Target, a RelE/StbE-family mRNA interferase toxin from an Omnitrophica bacterium (possibly one domain of it): MSYILLRAFVKKFDSYRAIEQKTIVEVIDDIKKYFETNQASHGLRIKKLFGKIYEARINIHLRIAFFRNKDVVKFFCLGNHSDIQRCLKSFRKLLK

Starting nanobody: EVQLVESGGGLVQAGGSLRLSCVASGITVSLYSLAWYRQPPGNERDWVATIHRFGADYADSVKGRFTVSRDNAKNTLYLQMNSLEPEDTATYYCWDYDNEIWGQGTLVTVSS

Co-folded model of the target and the binder:
């Protein structure tokens, strides 16, 4: 399974404080475990947005958008609801 | 302009080691998810390894033998290949997921 962090995700990730960064990494690890074992951790909230685009909710202010196709997962957006909506407009290649 | 230039390929004896380089321009390698792919003769390109902000992922066929790394000062991605086998014979490419750009490739031939 290949996990890719696109530039927009990394840029946003680097803008958070260390404590939020730790939480984001923990949720990314939970997402990886879910796809590798098909077992979701208790607090993991993933929903399908459309096509192959998914959202994991970390908390009320923080979400991860990612693309999944068989053996590839691409994390392309991180932030609040508005940030996710902006990213979705920008990443049209993934929406094909 | 984004460019990726692979080098370091060659002929190596089975069990040997080789280090491939991918020099990048137009991007900063520390900020991007980059990958190595390989194309065996007469076959499709196969994923080998990805390096990203949090670490690296490897194909099962190369785990424990190959290590991807980067040198930020030289803006270069590396693939250290150890315990090479004839099945590792391929043209190796580096790939940029954001810009969707391939390098020209570097040929690795592993002799038995």

The site centres on the target's N-terminal strand, Ser2 to Leu5, and extends past Leu6 to a helical surface bearing Arg7, Val10, Phe13, Asp14, Val25 and Ile28. Binder numbering is sequential along the chain and follows no antibody scheme. Nothing here is made or assayed; all structures and binding effects are computed. Each mutant is compared with the parent sequence, the best design so far.

All told, the R53P mutant is predicted to bind far more weakly. In CDR2, the binder's Arg53 touches target Val10 and forms a salt bridge with target Asp14. Proline cannot make that bridge, but the mutant has no reliable placement, so the cause is uncertain.

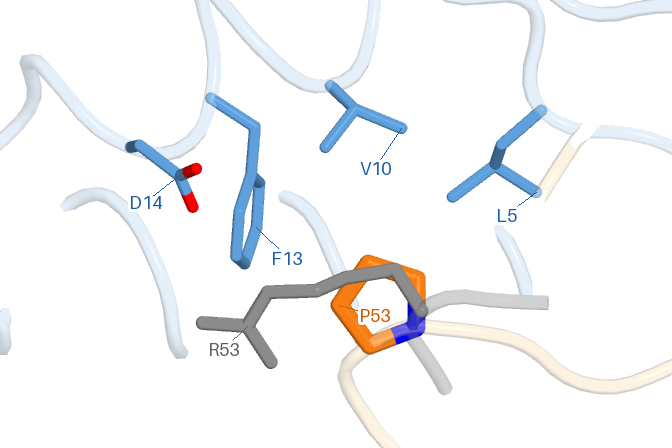
R53P near target Val10 and Asp14, with the old side chain gray, the new one orange and the target blue. These views use one predicted model apiece and draw its polar contacts as dashes; some don't hold up in repeat predictions, and the text doesn't count them.

For Y97L, predicted binding worsens sharply. The binder's Tyr97, in CDR3, rests against target Ile4, and with leucine no dependable complex emerges. The broad aromatic ring may be needed to cover this strand.

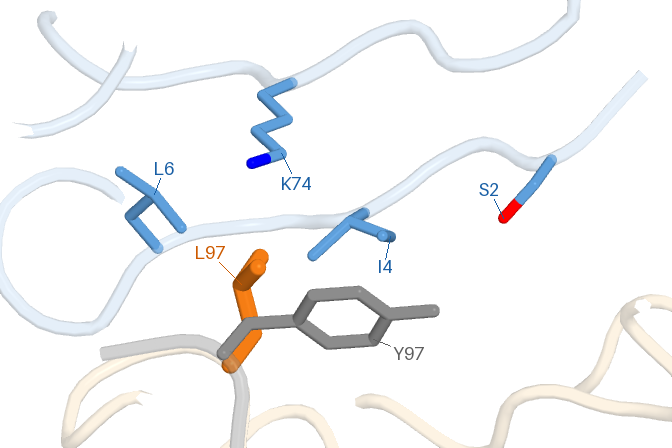
Y97L beside target Ser2, Ile4 and Leu6.

With L31R in place, the binder roughly matches the parent sequence in predicted binding. The new CDR1 arginine leans on target Arg7 as leucine does, but brings like charges together. Flexible side chains may ease that repulsion. The swap is not kept.

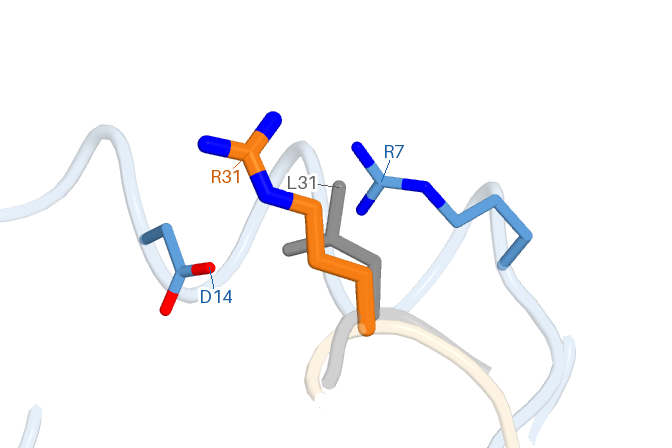
L31R with target Arg7 and Asp14.

Built into the parent sequence, L31R+F54L tightens predicted binding, and both swaps carry forward. The binder's Arg31 now only grazes target Arg7 and Val10. In CDR2, Phe54 meets target Leu5, Phe9, Phe13, Val25 and Ile28, whereas Leu54 keeps Leu5, Phe13 and Val25. Since L31R alone is neutral, F54L appears to make the difference, at least alongside Arg31. Leucine may fit this hydrophobic patch more comfortably despite covering less of it.

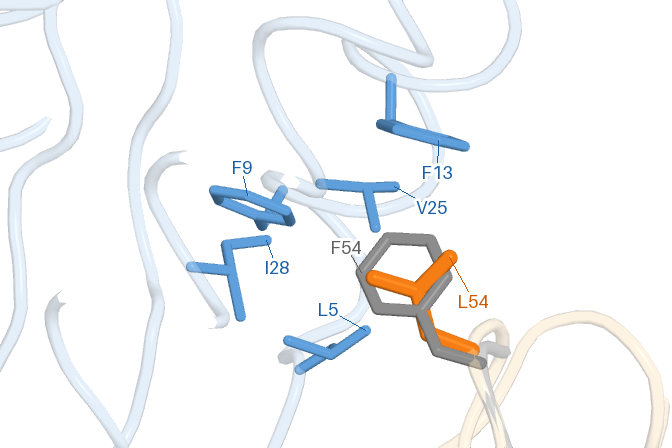
F54L among target Leu5, Phe9, Phe13, Val25 and Ile28.

The T50L mutant is expected to bind more weakly. The binder's Thr50, in CDR2, hydrogen-bonds to target Ser2; leucine merely touches it, and the binder's framework Trp47 loses its own contact there. A small polar side chain seems the better partner for this serine.

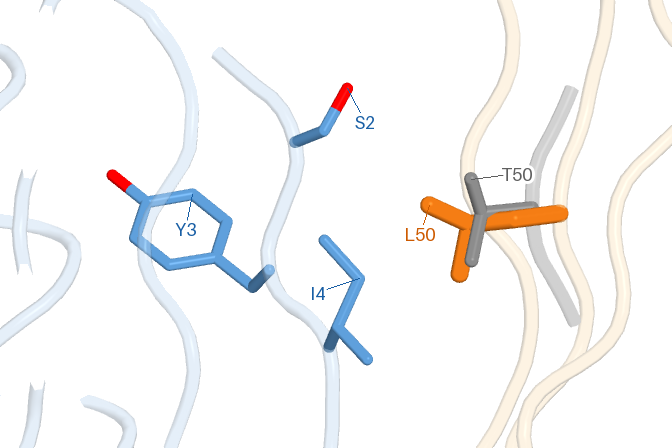
T50L beside target Ser2, Tyr3 and Ile4.

For R31Y+R53F, computed binding falls steeply. The binder's Arg31 makes only slight contact, while its Arg53 touches target Val10 and Phe13 and pairs with Asp14. Two aromatics replace two positive charges, and the complex becomes too uncertain to blame either swap.

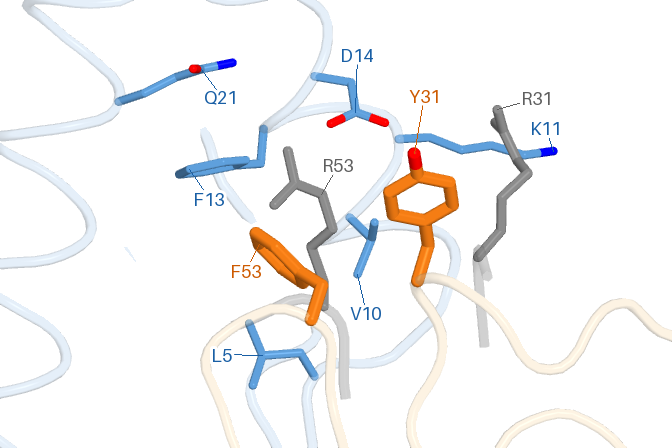
R31Y+R53F near target Val10, Phe13 and Asp14.

With S33Q in place, the binder falls far below the parent sequence in predicted binding. The binder's Ser33, in CDR1, hydrogen-bonds to the backbone of target Leu5. Glutamine gives no trustworthy arrangement, perhaps because it is too long for so close an approach.

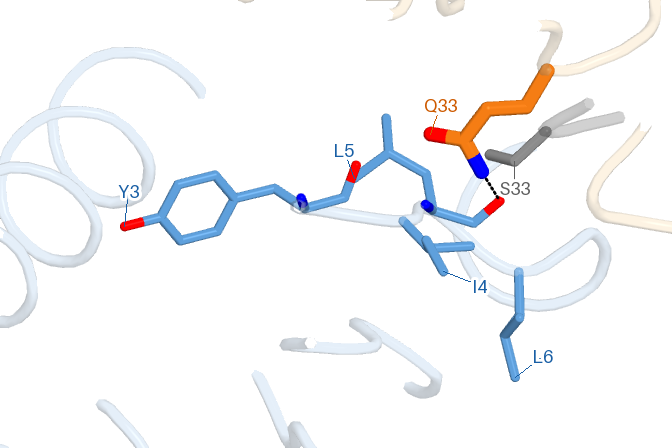
S33Q against target Tyr3 through Leu6.

Introduced into the parent sequence, Y32R+D98F greatly loosens predicted binding. The binder's Tyr32 (CDR1) lies against target Arg7, and its Asp98 (CDR3) touches target Leu6 and Arg7 and hydrogen-bonds to the Arg7 backbone. The mutant cannot be placed reliably. Adding a positive charge and removing a negative one beside an arginine could both hurt, but their effects are not separated.

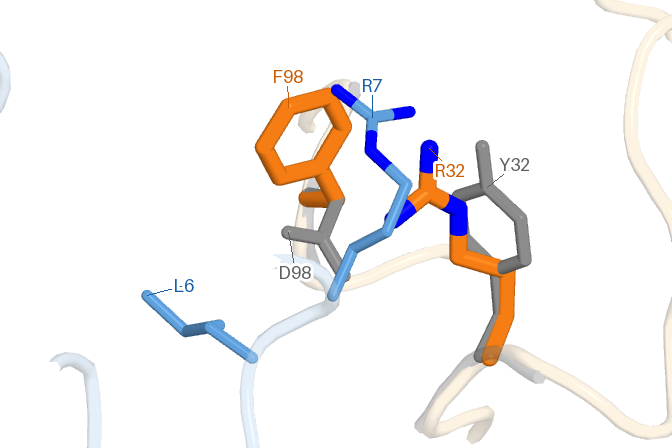
Y32R+D98F near target Leu6 and Arg7, laid onto the parent's pose.

Overall, the H52M+R53F mutant is predicted to bind much more weakly. It replaces the binder's His52, which touches target Leu5 from CDR2, along with the arginine paired to target Asp14. No credible complex results. Both mutants containing Phe53 fare badly, though neither isolates it.

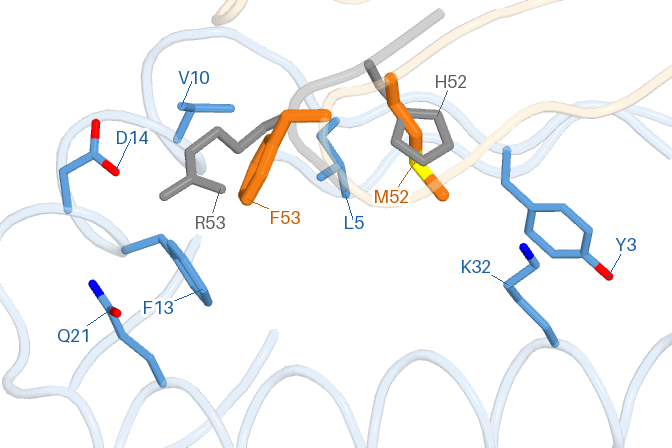
H52M+R53F near target Tyr3, Leu5, Val10 and Asp14.

For D98R, predicted binding deteriorates badly, with no settled position on the target. The binder loses the aspartate that hydrogen-bonds to the backbone of target Arg7. Arginine cannot accept that bond through its side chain and probably adds charge repulsion.

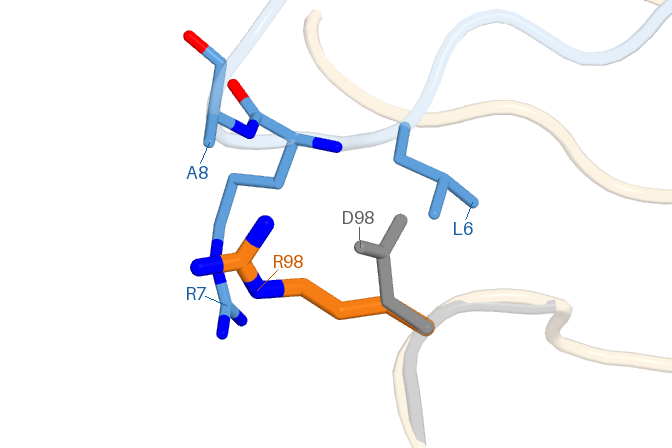
D98R near target Leu6, Arg7 and Ala8, laid onto the parent's pose.

With H52N in place, the binder outperforms the parent sequence in predicted binding and replaces it. Asparagine keeps histidine's contact with target Leu5 and adds a hydrogen bond to the backbone of target Tyr3. The binder's Asp57 also gains a salt bridge with target Lys32. The compact amide seems well suited to the strand's exposed backbone.

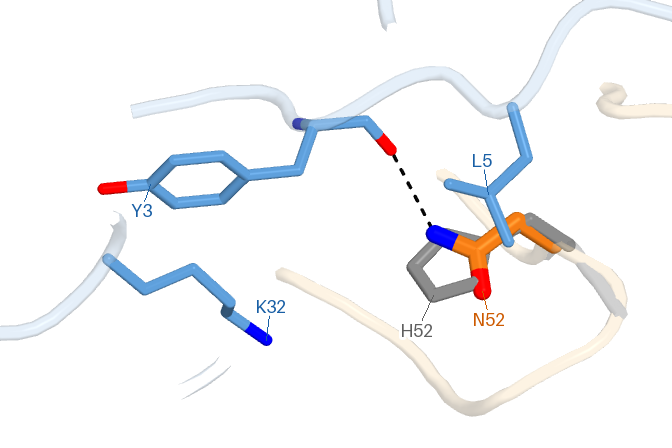
H52N with target Tyr3, Leu5 and Lys32.

Added to the parent sequence, D57G+D98Q severely weakens predicted binding and leaves the complex unresolved. The binder's Asp57, in CDR2, touches target Tyr3, hydrogen-bonds to its backbone and pairs with target Lys32. Glycine removes that side chain, while glutamine lengthens and neutralizes the one at target Arg7. Either loss could matter.

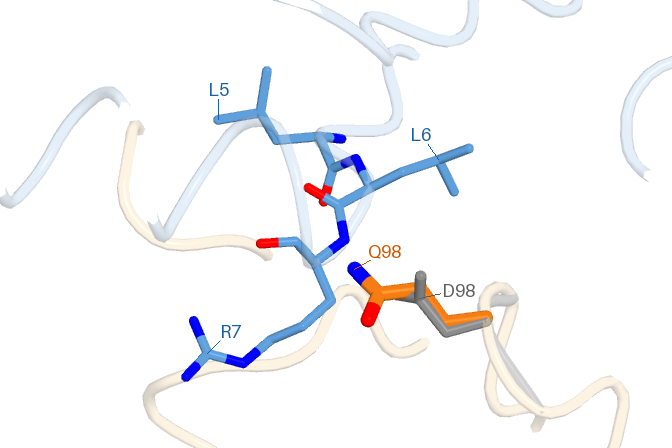
D98Q near target Leu5, Leu6 and Arg7, laid onto the parent's pose.

On balance, the L54T mutant is expected to bind more weakly. Threonine still reaches target Leu5 and Val25 but loses Phe13. Taken with the phenylalanine result, this suggests the patch prefers a medium-sized hydrophobic side chain to either a large ring or a short polar one.

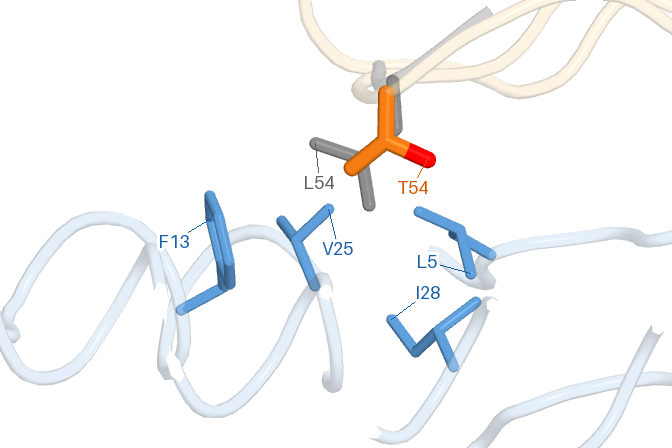
L54T among target Leu5, Phe13, Val25 and Ile28.

For Y97L, now in the updated parent sequence, predicted binding again worsens sharply, without a dependable complex. Here the binder's Tyr97 both covers target Ile4 and hydrogen-bonds to target Ser2. Leucine offers neither the ring nor the hydroxyl.

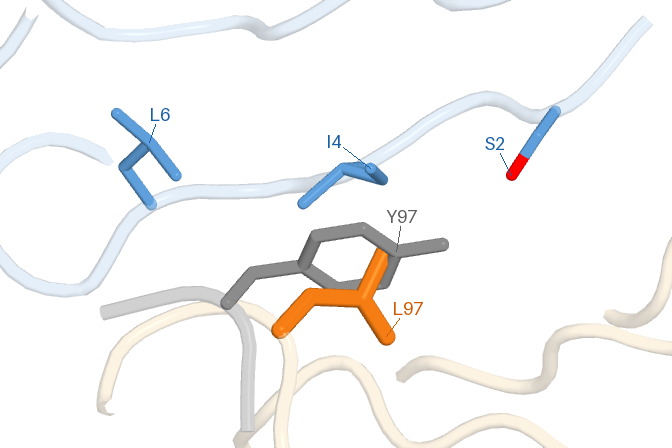
Y97L with target Ser2, Ile4 and Leu6.

With Y97I in place, the binder's predicted binding falls far short of the parent sequence's. Isoleucine touches target Ile4 and Lys74, but the bond to target Ser2 disappears, and the binder's Arg53 loses contact with target Val10. Hydrophobic contact alone apparently cannot stand in for tyrosine.

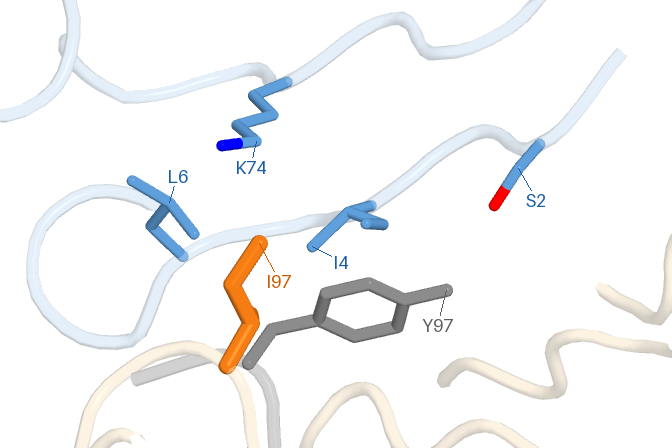
Y97I near target Ser2, Ile4 and Lys74.

Engineered into the current parent sequence, R53P tightens predicted binding and carries forward. Proline gives up the salt bridge to target Asp14, keeps target Val10 and adds target Leu5, while the binder's Arg31 gains a backbone hydrogen bond to target Arg7. The same swap does far worse in the starting design, so its value depends on context. A rigid proline may suit CDR2 once Asn52 and Leu54 flank it, although Arg31 also differs between the two backgrounds.

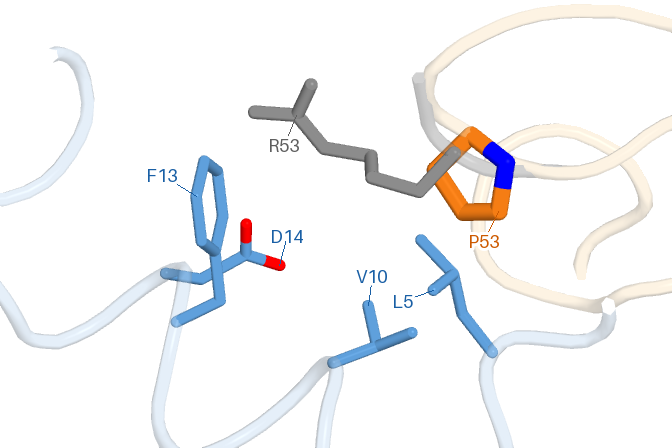
R53P with target Leu5, Val10, Phe13 and Asp14.

All told, the N52S mutant is predicted to bind far more weakly. Serine retains the hydrogen bond to the backbone of target Tyr3 but loses target Leu5. The binder's Leu54 trades target Phe13 and Val25 for Ile28, and its Arg31 loses the backbone bond to target Arg7. Asparagine's extra bulk may help hold the loop in position.

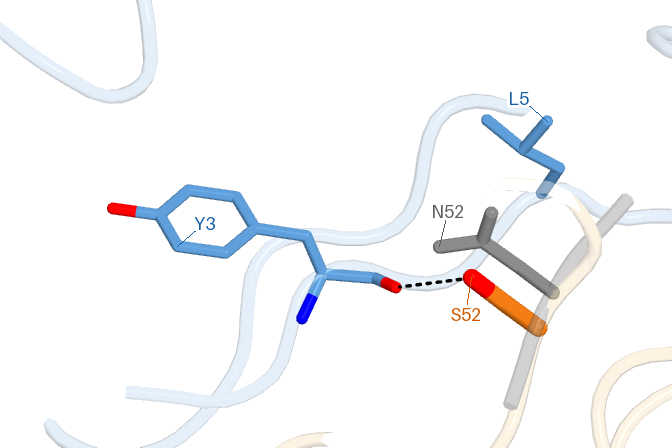
N52S beside target Tyr3 and Leu5.

The best design overall is L31R+H52N+R53P+F54L: EVQLVESGGGLVQAGGSLRLSCVASGITVSRYSLAWYRQPPGNERDWVATINPLGADYADSVKGRFTVSRDNAKNTLYLQMNSLEPEDTATYYCWDYDNEIWGQGTLVTVSS

It is predicted to bind far better than the starting nanobody, with a confidently modelled interface. In that complex, target Asp14 forms a salt bridge with the binder's Arg31, and target Lys96 forms one with the binder's Glu100.

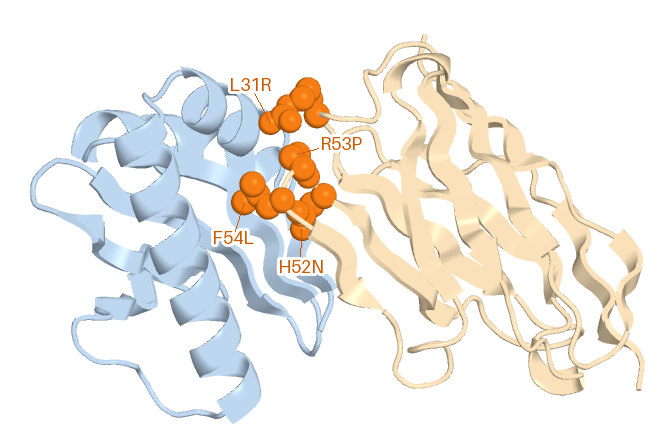
The final complex, with the target pale blue, the binder pale orange and the changed side chains as orange spheres.

The predictions favor a binder that lines the target's N-terminal strand with well-fitted hydrogen-bonding side chains: Thr50 and Tyr97 at target Ser2, Asn52 and Asp57 at the target Tyr3 backbone, Ser33 at the target Leu5 backbone, and Asp98 at the target Arg7 backbone. Tyr97 also covers target Ile4, and Tyr32 rests against target Arg7, though Tyr32 and Asp57 are never changed alone. On the hydrophobic patch of target Leu5, Val10, Phe13 and Val25, they favor Leu54 with Pro53, the proline helping only in the background of Arg31, Asn52 and Leu54. They disfavor leucine at binder position 50, glutamine at 33, an aliphatic residue at 97, positive charge at 98, and side chains as short as serine at 52 or threonine at 54.